# Nanobody mutations at the interface with ribosomal protein bS16

The target is small ribosomal subunit protein bS16 from unclassified Elusimicrobiota.

Target sequence: MVRIRFQREGKPGQAYYRLVAVDRRAKRDGRPIEVIGYYNPRLEKEKLKLDEARLTYWRSQGALPSDTVKNLLVESGIWKPTK

Starting nanobody, numbered sequentially like the target: QVQLQESGGGLVQAGGSLRLSCAASERPLSFYLMGWFRQGPGKEREFAAAIYWGSGRTYYADSVKGRFTISRDNDKNTVYLQMNSLKPDDTAVYYCAAAIVNDDEFTTNEDDFDYWGQGTQVTVSS

A model of the two together, with the target as the first chain:
Amino acid sequence: MVRIRFQREGKPGQAYYRLVAVDRRAKRDGRPIEVIGYYNPRLEKEKLKLDEARLTYWRSQGALPSDTVKNLLVESGIWKPTK
Amino acid sequence: QVQLQESGGGLVQAGGSLRLSCAASERPLSFYLMGWFRQGPGKEREFAAAIYWGSGRTYYADSVKGRFTISRDNDKNTVYLQMNSLKPDDTAVYYCAAAIVNDDEFTTNEDDFDYWGQGTQVTVSS
């Protein structure tokens, strides 16, 4: 099963996050199947850079986001809460 | 950027209570884990409590379980730490902090918290 999760990157004080598609059984910080975006909370604008086509693809394959990722996508206007 | 400002610290007698507040400057917070850390005199900063803003799920250090309660108020964009049955060992600077952590990956590691307040002093007299 594929999950969509944040992976923390960068140095202390300069952290940013990769948005990744990863196998549920993979190690927490292991190599993802695909990096589909980035989130940098330290930026003043355009904190989220996301390949929406790849998000749509993985969703069509049954990938489930963590609640943390889902909440970010909802707040960004990208995620529909229910069909 | 998220800016965090703690308030509510002060001097209190052992057995007393205080409520700390942490106001956040930026919305939305729905994907943040909000936490309280504390640093006593001559000690390392340590985890006390956290709340995942979206779900309201809470976590506590063993040293404060049953005495401290973390909560949040969406309307005020504020996290609270209700501290009851205070002991002299609870004397510390209390820091509010925020992290982005997948909701199934709890953390007590201060290095995972990207944003920190300036701290508020709590002093518990015997």
């Amino acid at each position: 099963m594929v999950r969509i999760r944040f992976q923390r990157e960068g140095k202390p004080g300069q952290a940013y996050y990769r948005l990744v598609a990863v196998d549920r059984r993979a190690k927490r910080d292991g190599r993802p199947i695909e990096v589909i975006g980035y989130y940098n909370p330290r930026l003043e604008k355009e904190k989220l850079k996301l390949d929406e086509a790849r998000l749509t693809y993985w969703r069509s394959q049954g990938a489930l986001p963590s609640d943390t990722v889902k909440n970010l996508l909802v707040e960004s206007g990208i995620w529909k809460p229910t069909k | 950027q998220v800016q965090l400002q703690e308030s509510g610290g002060g001097l209190v007698q052992a057995g007393g209570s205080l409520r700390l507040s942490c106001a956040a400057s930026e919305r939305p917070l729905s994907f943040y884990l909000m936490g309280w850390f504390r640093q006593g005199p001559g000690k390392e900063r340590e985890f006390a409590a956290a709340i995942y803003w979206g779900s309201g799920r809470t976590y506590y250090a063993d040293s404060v379980k049953g005495r401290f309660t973390i909560s949040r108020d969406n309307d005020k964009n504020t996290v609270y730490l209700q501290m009851n049955s205070l002991k002299p060992d609870d004397t510390a600077v209390y820091y509010c902090a925020a992290a982005i952590v997948n909701d199934d990956e709890f953390t007590t590691n201060e290095d995972d918290f990207d944003y920190w307040g300036q701290g508020t002093q709590v002093t518990v007299s015997s």

Nothing here rests on measured binding; every structure and effect is a prediction.

## CDR1 beside the target's helix

The first mutant is Phe31→Ser, made on the starting nanobody, which serves as the template. Phe31 in CDR1 rests against the target's strand residue Tyr39 and helix residues Thr68, Asn71 and Leu72. The model says the mutation greatly weakens the interface. It finds no reliable placement for the mutant, probably because a small polar serine cannot cover the largely nonpolar patch under the ring.

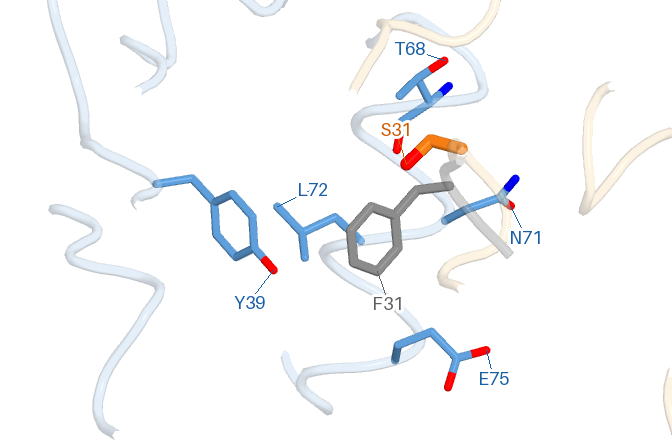
Phe31→Ser laid onto the template's pose near target Tyr39, Thr68, Asn71, Leu72 and Glu75, with the old side chain gray, the new one orange and target residues blue. Only one of the repeated predictions is pictured each time, with dashes for its possible hydrogen bonds; a bond that most other predictions lack is treated as absent in the text.

Tyr32→Met changes the neighboring CDR1 residue, which only grazes target Pro41. With this mutation, binding is expected to weaken sharply. The complex becomes uncertain, a result that so light a contact does not explain. The ring may help shape the nanobody's own loops.

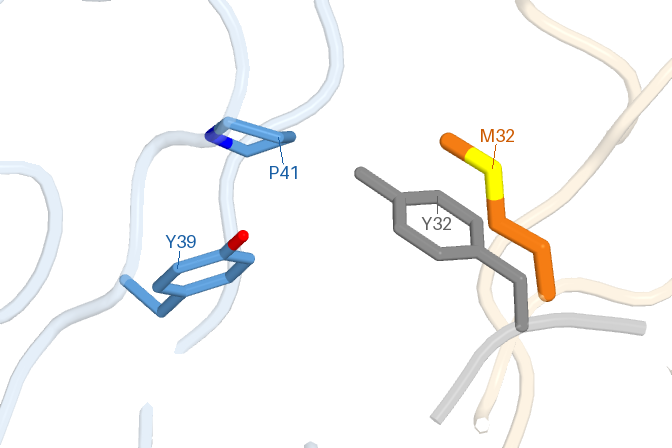
Tyr32→Met, with target Tyr39 and Pro41.

## CDR3 near target Arg8 and Asp67

Asp112→Ser alters a CDR3 residue whose backbone hydrogen-bonds to Arg8, on a target strand. Predicted affinity falls far below the template's, and no dependable pose emerges. Serine has the same backbone groups, so the listed contact does not account for the loss.

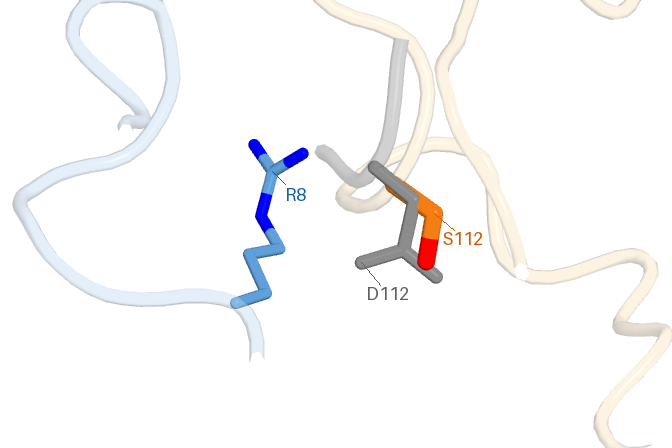
Asp112→Ser, with target Arg8.

Asp103→Ile replaces a CDR3 aspartate that lies against target Asp67 despite their like charges. It hydrogen-bonds to the backbone of target Asp67 and Thr68, and its own backbone also bonds to Thr68. The mutation is predicted to be strongly affinity-lowering, and the model cannot settle on a complex. Aspartate often caps the exposed backbone NH groups at the start of a helix. That role, which isoleucine cannot fill, may outweigh the repulsion here.

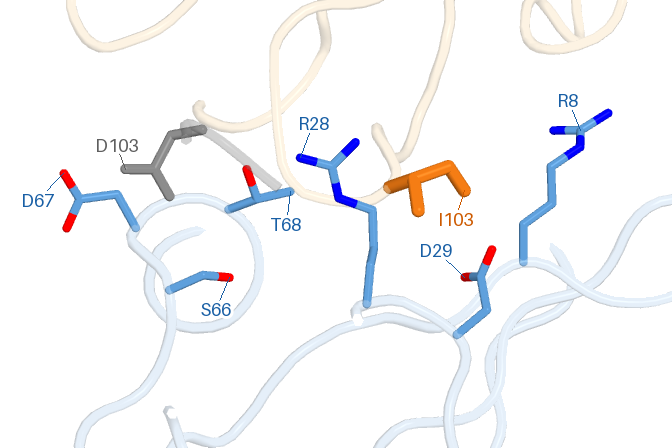
Asp103→Ile laid onto the template's pose, with target Arg8, Arg28, Asp29, Ser66, Asp67 and Thr68.

Asp112→Gly removes the side chain from the residue whose backbone bonds to target Arg8. The computed verdict is a badly impaired binder, again without a trustworthy pose. As with serine, a smaller residue may give the loop too little support, and glycine also adds flexibility.

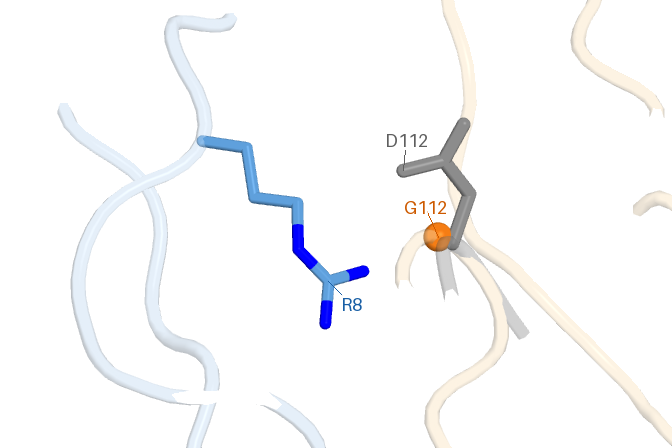
Asp112→Gly, with target Arg8.

Asp112→Tyr puts a large aromatic residue at that same backbone contact with target Arg8. This mutant is predicted to bind far better and becomes the template. Tyr112 lies against Arg8 in place of the hydrogen bond, while the nanobody's Tyr52 in CDR2 loses its hold on target Thr68. An aromatic ring suits arginine's long chain and flat, charged tip, and probably supplies a contact surface that aspartate, serine and glycine lack.

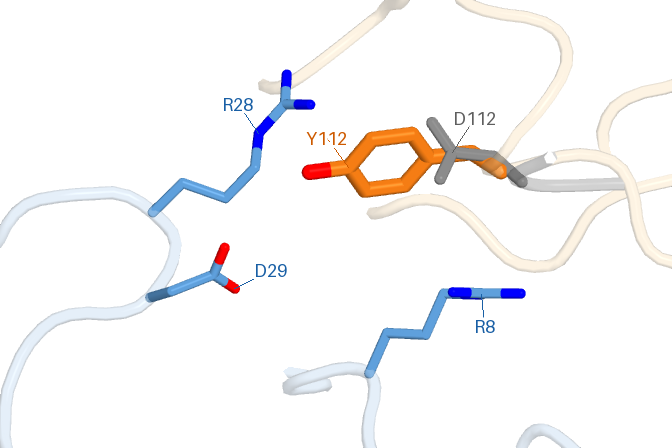
Asp112→Tyr, with target Arg8, Arg28 and Asp29.

## Polar contacts in CDR1 and CDR3

Ser30→Ile changes a CDR1 serine that touches and hydrogen-bonds to target Glu75, while its backbone bonds to target Asn71. The model says the interface weakens greatly. Ile30 leans on Asn71 but makes neither bond. The nanobody's Pro28 and Phe31 also lose Glu75, and its Glu26 loses a salt bridge to target Lys47. A branched, nonpolar side chain seems to displace CDR1 from this polar stretch of helix.

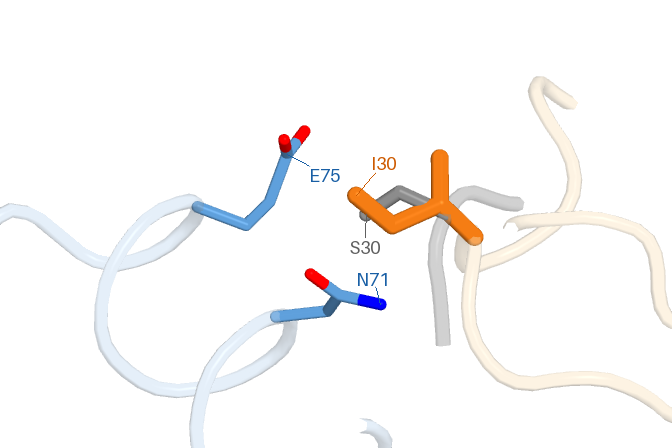
Ser30→Ile, with target Asn71 and Glu75.

Asp111→Asn neutralizes a CDR3 residue that hydrogen-bonds to target Arg8 through its backbone. If this mutation is introduced, predicted binding weakens markedly. The backbone bond survives, but in distant CDR1, Glu26 parts from target Lys47 and Pro28 from target Glu75. Local contacts do not explain this; the negative charge may help attract an arginine-rich surface.

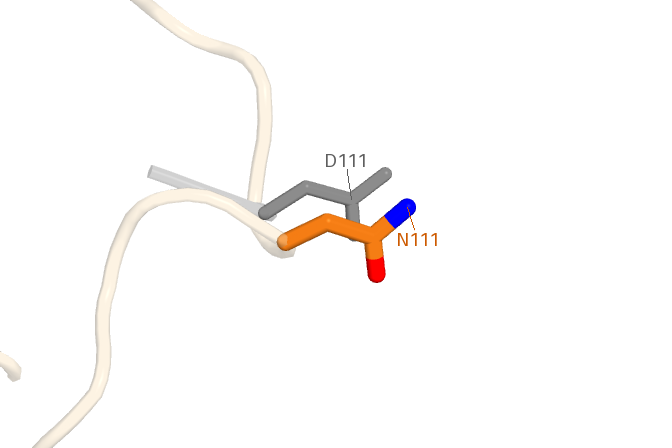
Asp111→Asn, with no target residue close enough to be drawn.

Asn102→Asp adds a charge to a CDR3 residue nestled against target Arg5, Phe6 and Ser66, where it hydrogen-bonds to Ser66 and the Phe6 backbone. Computed affinity falls steeply relative to the template. Asp102 keeps those bonds but fits less closely against Ser66, and the nanobody's Asp103 gains a bond to target Thr68. In CDR1, the backbone bond of Ser30 moves from target Asn71 to Glu75, and the Glu26 and Pro28 contacts with target Lys47 and Glu75 disappear. A charge may be costly in this snug site, even with an arginine nearby.

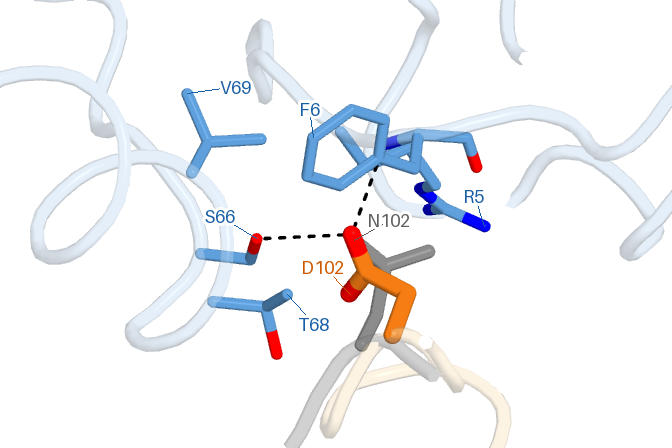
Asn102→Asp, with target Arg5, Phe6, Ser66, Thr68 and Val69.

## Around the target's arginines and Tyr39

Tyr112→Glu exchanges the CDR3 ring resting on target Arg8 for a flexible acid. The model classes it as strongly affinity-lowering. Glu112 leaves Arg8 and forms a salt bridge with target Arg28, while the nanobody's Ser30 settles against target Asn71. An exposed ion pair apparently cannot replace the ring's contact, which fits tyrosine's advantage over aspartate here.

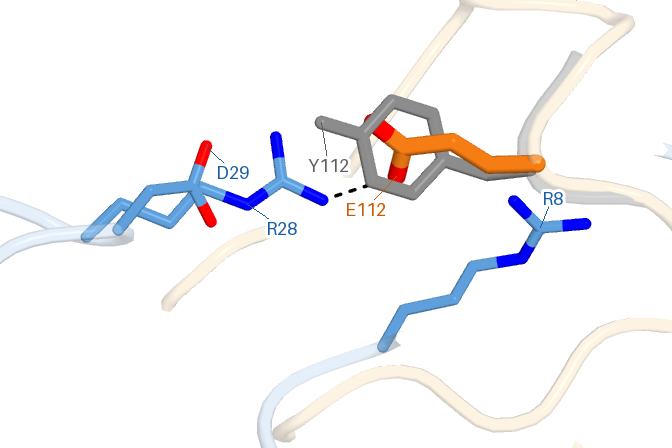
Tyr112→Glu, with target Arg8, Arg28 and Asp29.

Phe31→Ser is now made on the Tyr112 template, where Phe31 touches target Glu75 as well as Tyr39, Thr68, Asn71 and Leu72. The predicted verdict is a severely impaired binder with no well-defined placement. The gain in CDR3 evidently does not make the CDR1 ring dispensable.

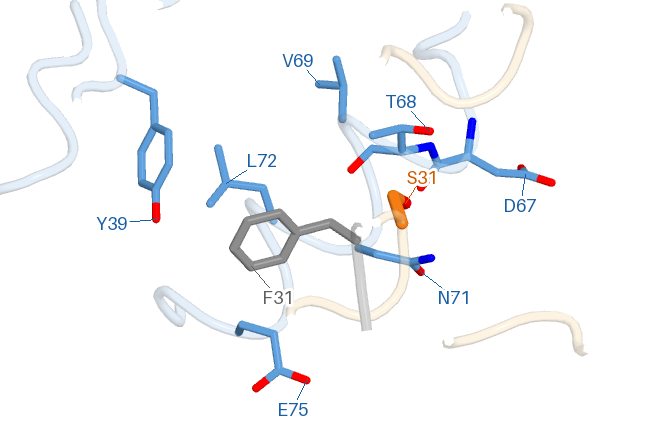
Phe31→Ser laid onto the template's pose, with target Tyr39, Asp67, Thr68, Val69, Asn71, Leu72 and Glu75.

Thr107→Trp enlarges a CDR3 residue that just brushes Arg28, in a target loop. The mutant is predicted to bind far worse, and its pose is unresolved. The contacts offer no explanation, though tryptophan may crowd the nanobody's loop. Placing a ring near an arginine does not seem to be enough by itself.

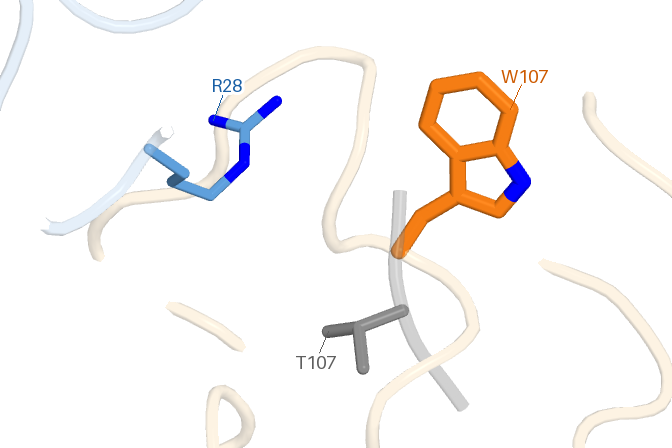
Thr107→Trp, with target Arg28.

Phe31→Met substitutes a flexible hydrophobic chain for the CDR1 ring that contacts target Tyr39, Thr68, Asn71, Leu72 and Glu75. The model says the interface is much weaker. Met31 still reaches Tyr39, Thr68 and Leu72 but loses Asn71 and Glu75, although the nanobody's Ser30 now rests on Asn71. Taken with the serine mutants, this suggests that the patch needs the breadth and rigidity of a ring as well as a nonpolar surface.

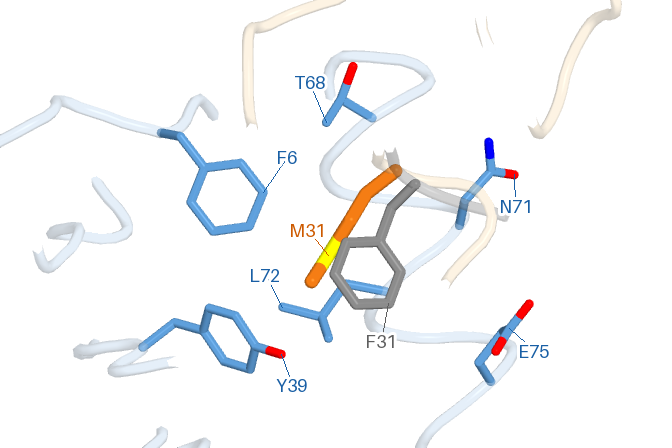
Phe31→Met, with target Phe6, Tyr39, Thr68, Asn71, Leu72 and Glu75.

## Beside the target's loops and helix

Tyr115→Phe removes the hydroxyl from a CDR3 ring that rests on Pro41, in a target loop. With this mutation, binding is expected to improve, and the mutant becomes the template, carrying Tyr112 with it. Phe115 contacts both target Pro41 and Arg42, while the nanobody's Phe31 gives up target Glu75. The hydroxyl makes no bond to the target in the preceding template, so removing it probably costs little and lets the ring sit closer to the loop.

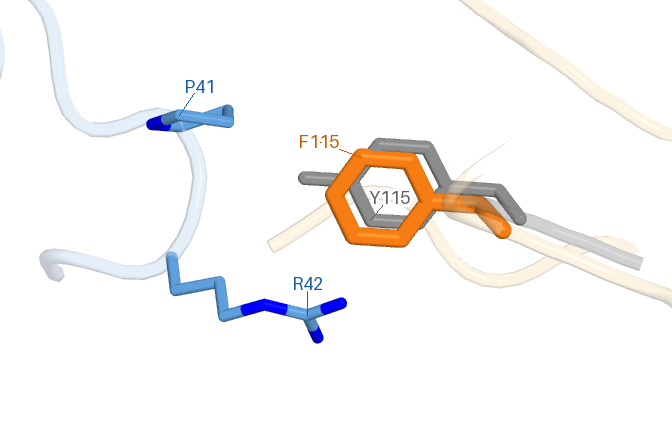
Tyr115→Phe, with target Pro41 and Arg42.

Tyr32→Pro places a backbone-restricting residue in CDR1, where tyrosine makes only glancing contact with target Pro41. Predicted affinity drops far below the template's. Pro32 meets target Thr68, and the nanobody's Asp111 reaches target Pro12. However, Phe31 in CDR1 loses target Tyr39, and Ser30 loses its backbone bond to target Asn71 and its close fit against Glu75. Together with the methionine mutant, this suggests that Tyr32 holds its neighbors in position.

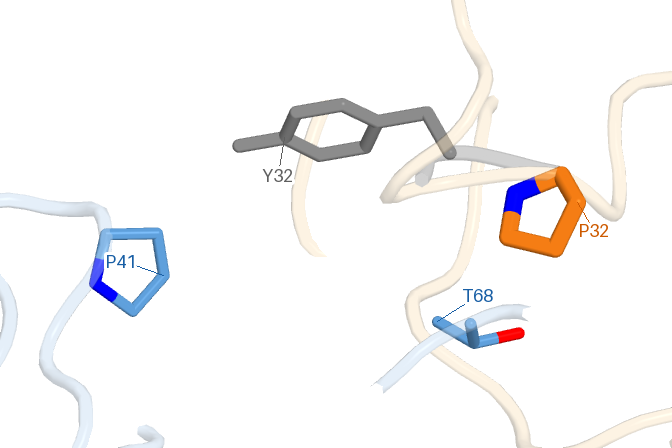
Tyr32→Pro, with target Pro41 and Thr68.

Asp103→Arg reverses the charge next to target Asp67. In the template, this CDR3 aspartate lies against target Ser66 and Asp67 and hydrogen-bonds to the backbone of Asp67 and Thr68. The mutation is computed to be strongly affinity-lowering, and no convincing complex forms. Arginine could in principle pair with Asp67, but like isoleucine, its side chain cannot accept hydrogen bonds from the backbone. Those bonds appear to matter more than matching charges.

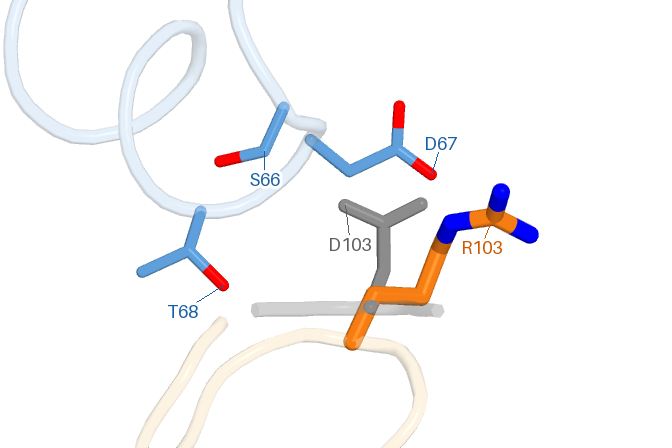
Asp103→Arg, with target Ser66, Asp67 and Thr68.

Phe106→Leu trims a CDR3 ring that only skims target Arg28. The modelled verdict is a greatly impaired binder. Leu106 has no lasting target contact, and other CDR3 residues loosen: Asp103 loses its bond to the backbone of target Thr68, Glu105 its close fit against target Arg5, and Phe115 its contact with target Arg42. Phe31 in CDR1 regains target Glu75. The ring at 106 probably braces CDR3 from within.

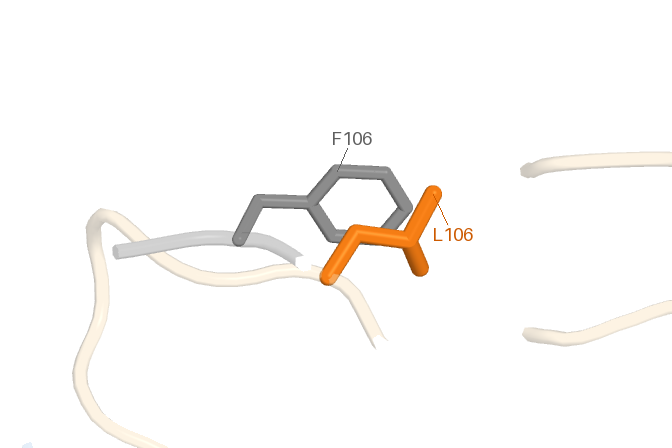
Phe106→Leu, with no target residue close enough to be drawn.

## What the target wants from a binder

The best design overall carries Asp112→Tyr and Tyr115→Phe. It is predicted to bind far better than the starting nanobody, with a confidently modelled interface.

Final sequence: QVQLQESGGGLVQAGGSLRLSCAASERPLSFYLMGWFRQGPGKEREFAAAIYWGSGRTYYADSVKGRFTISRDNDKNTVYLQMNSLKPDDTAVYYCAAAIVNDDEFTTNEDYFDFWGQGTQVTVSS

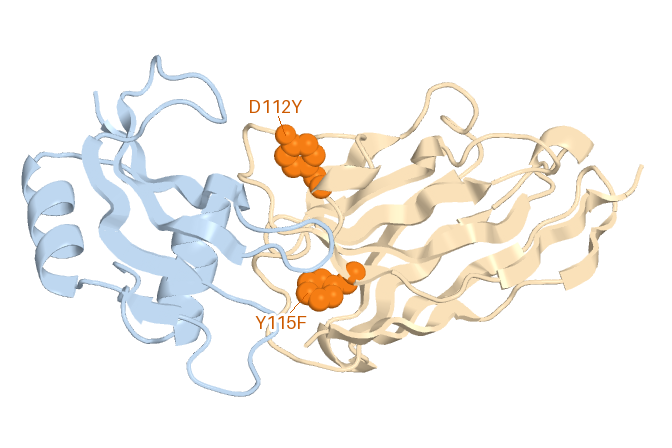
The whole final complex, with the target pale blue, the nanobody pale orange and the side chains that differ from the start as orange spheres.

The predictions favor aromatic rings at the nanobody's Phe31, against target Tyr39 and the helix; at Tyr112, against target Arg8; and at Phe115, against target Pro41 and Arg42. They also favor small polar residues where hydrogen bonds are made: Ser30 at target Asn71 and Glu75, neutral Asn102 at target Phe6 and Ser66, and Asp103 at the backbone of target Asp67 and Thr68. Aspartate is preferred to asparagine at nanobody position 111.

Other parts of the modelled interface are untested by mutation. The nanobody's Ile100 rests on target Phe6, Tyr17, Tyr39 and Pro41. Its acids form salt bridges with the target's basic residues: Glu26 with Lys47, Asp104 with Arg5, Glu105 with Arg5 and Arg28, and Asp114 with Arg8.

The predictions argue against giving up the ring at nanobody position 31 or 112, putting a bulky nonpolar residue at 30, or choosing a charge merely to complement a nearby target residue, as at 102, 103 and 112. They also favor keeping the nanobody's Tyr32, Phe106 and Thr107, which hardly contact the target but may hold the binding loops in shape.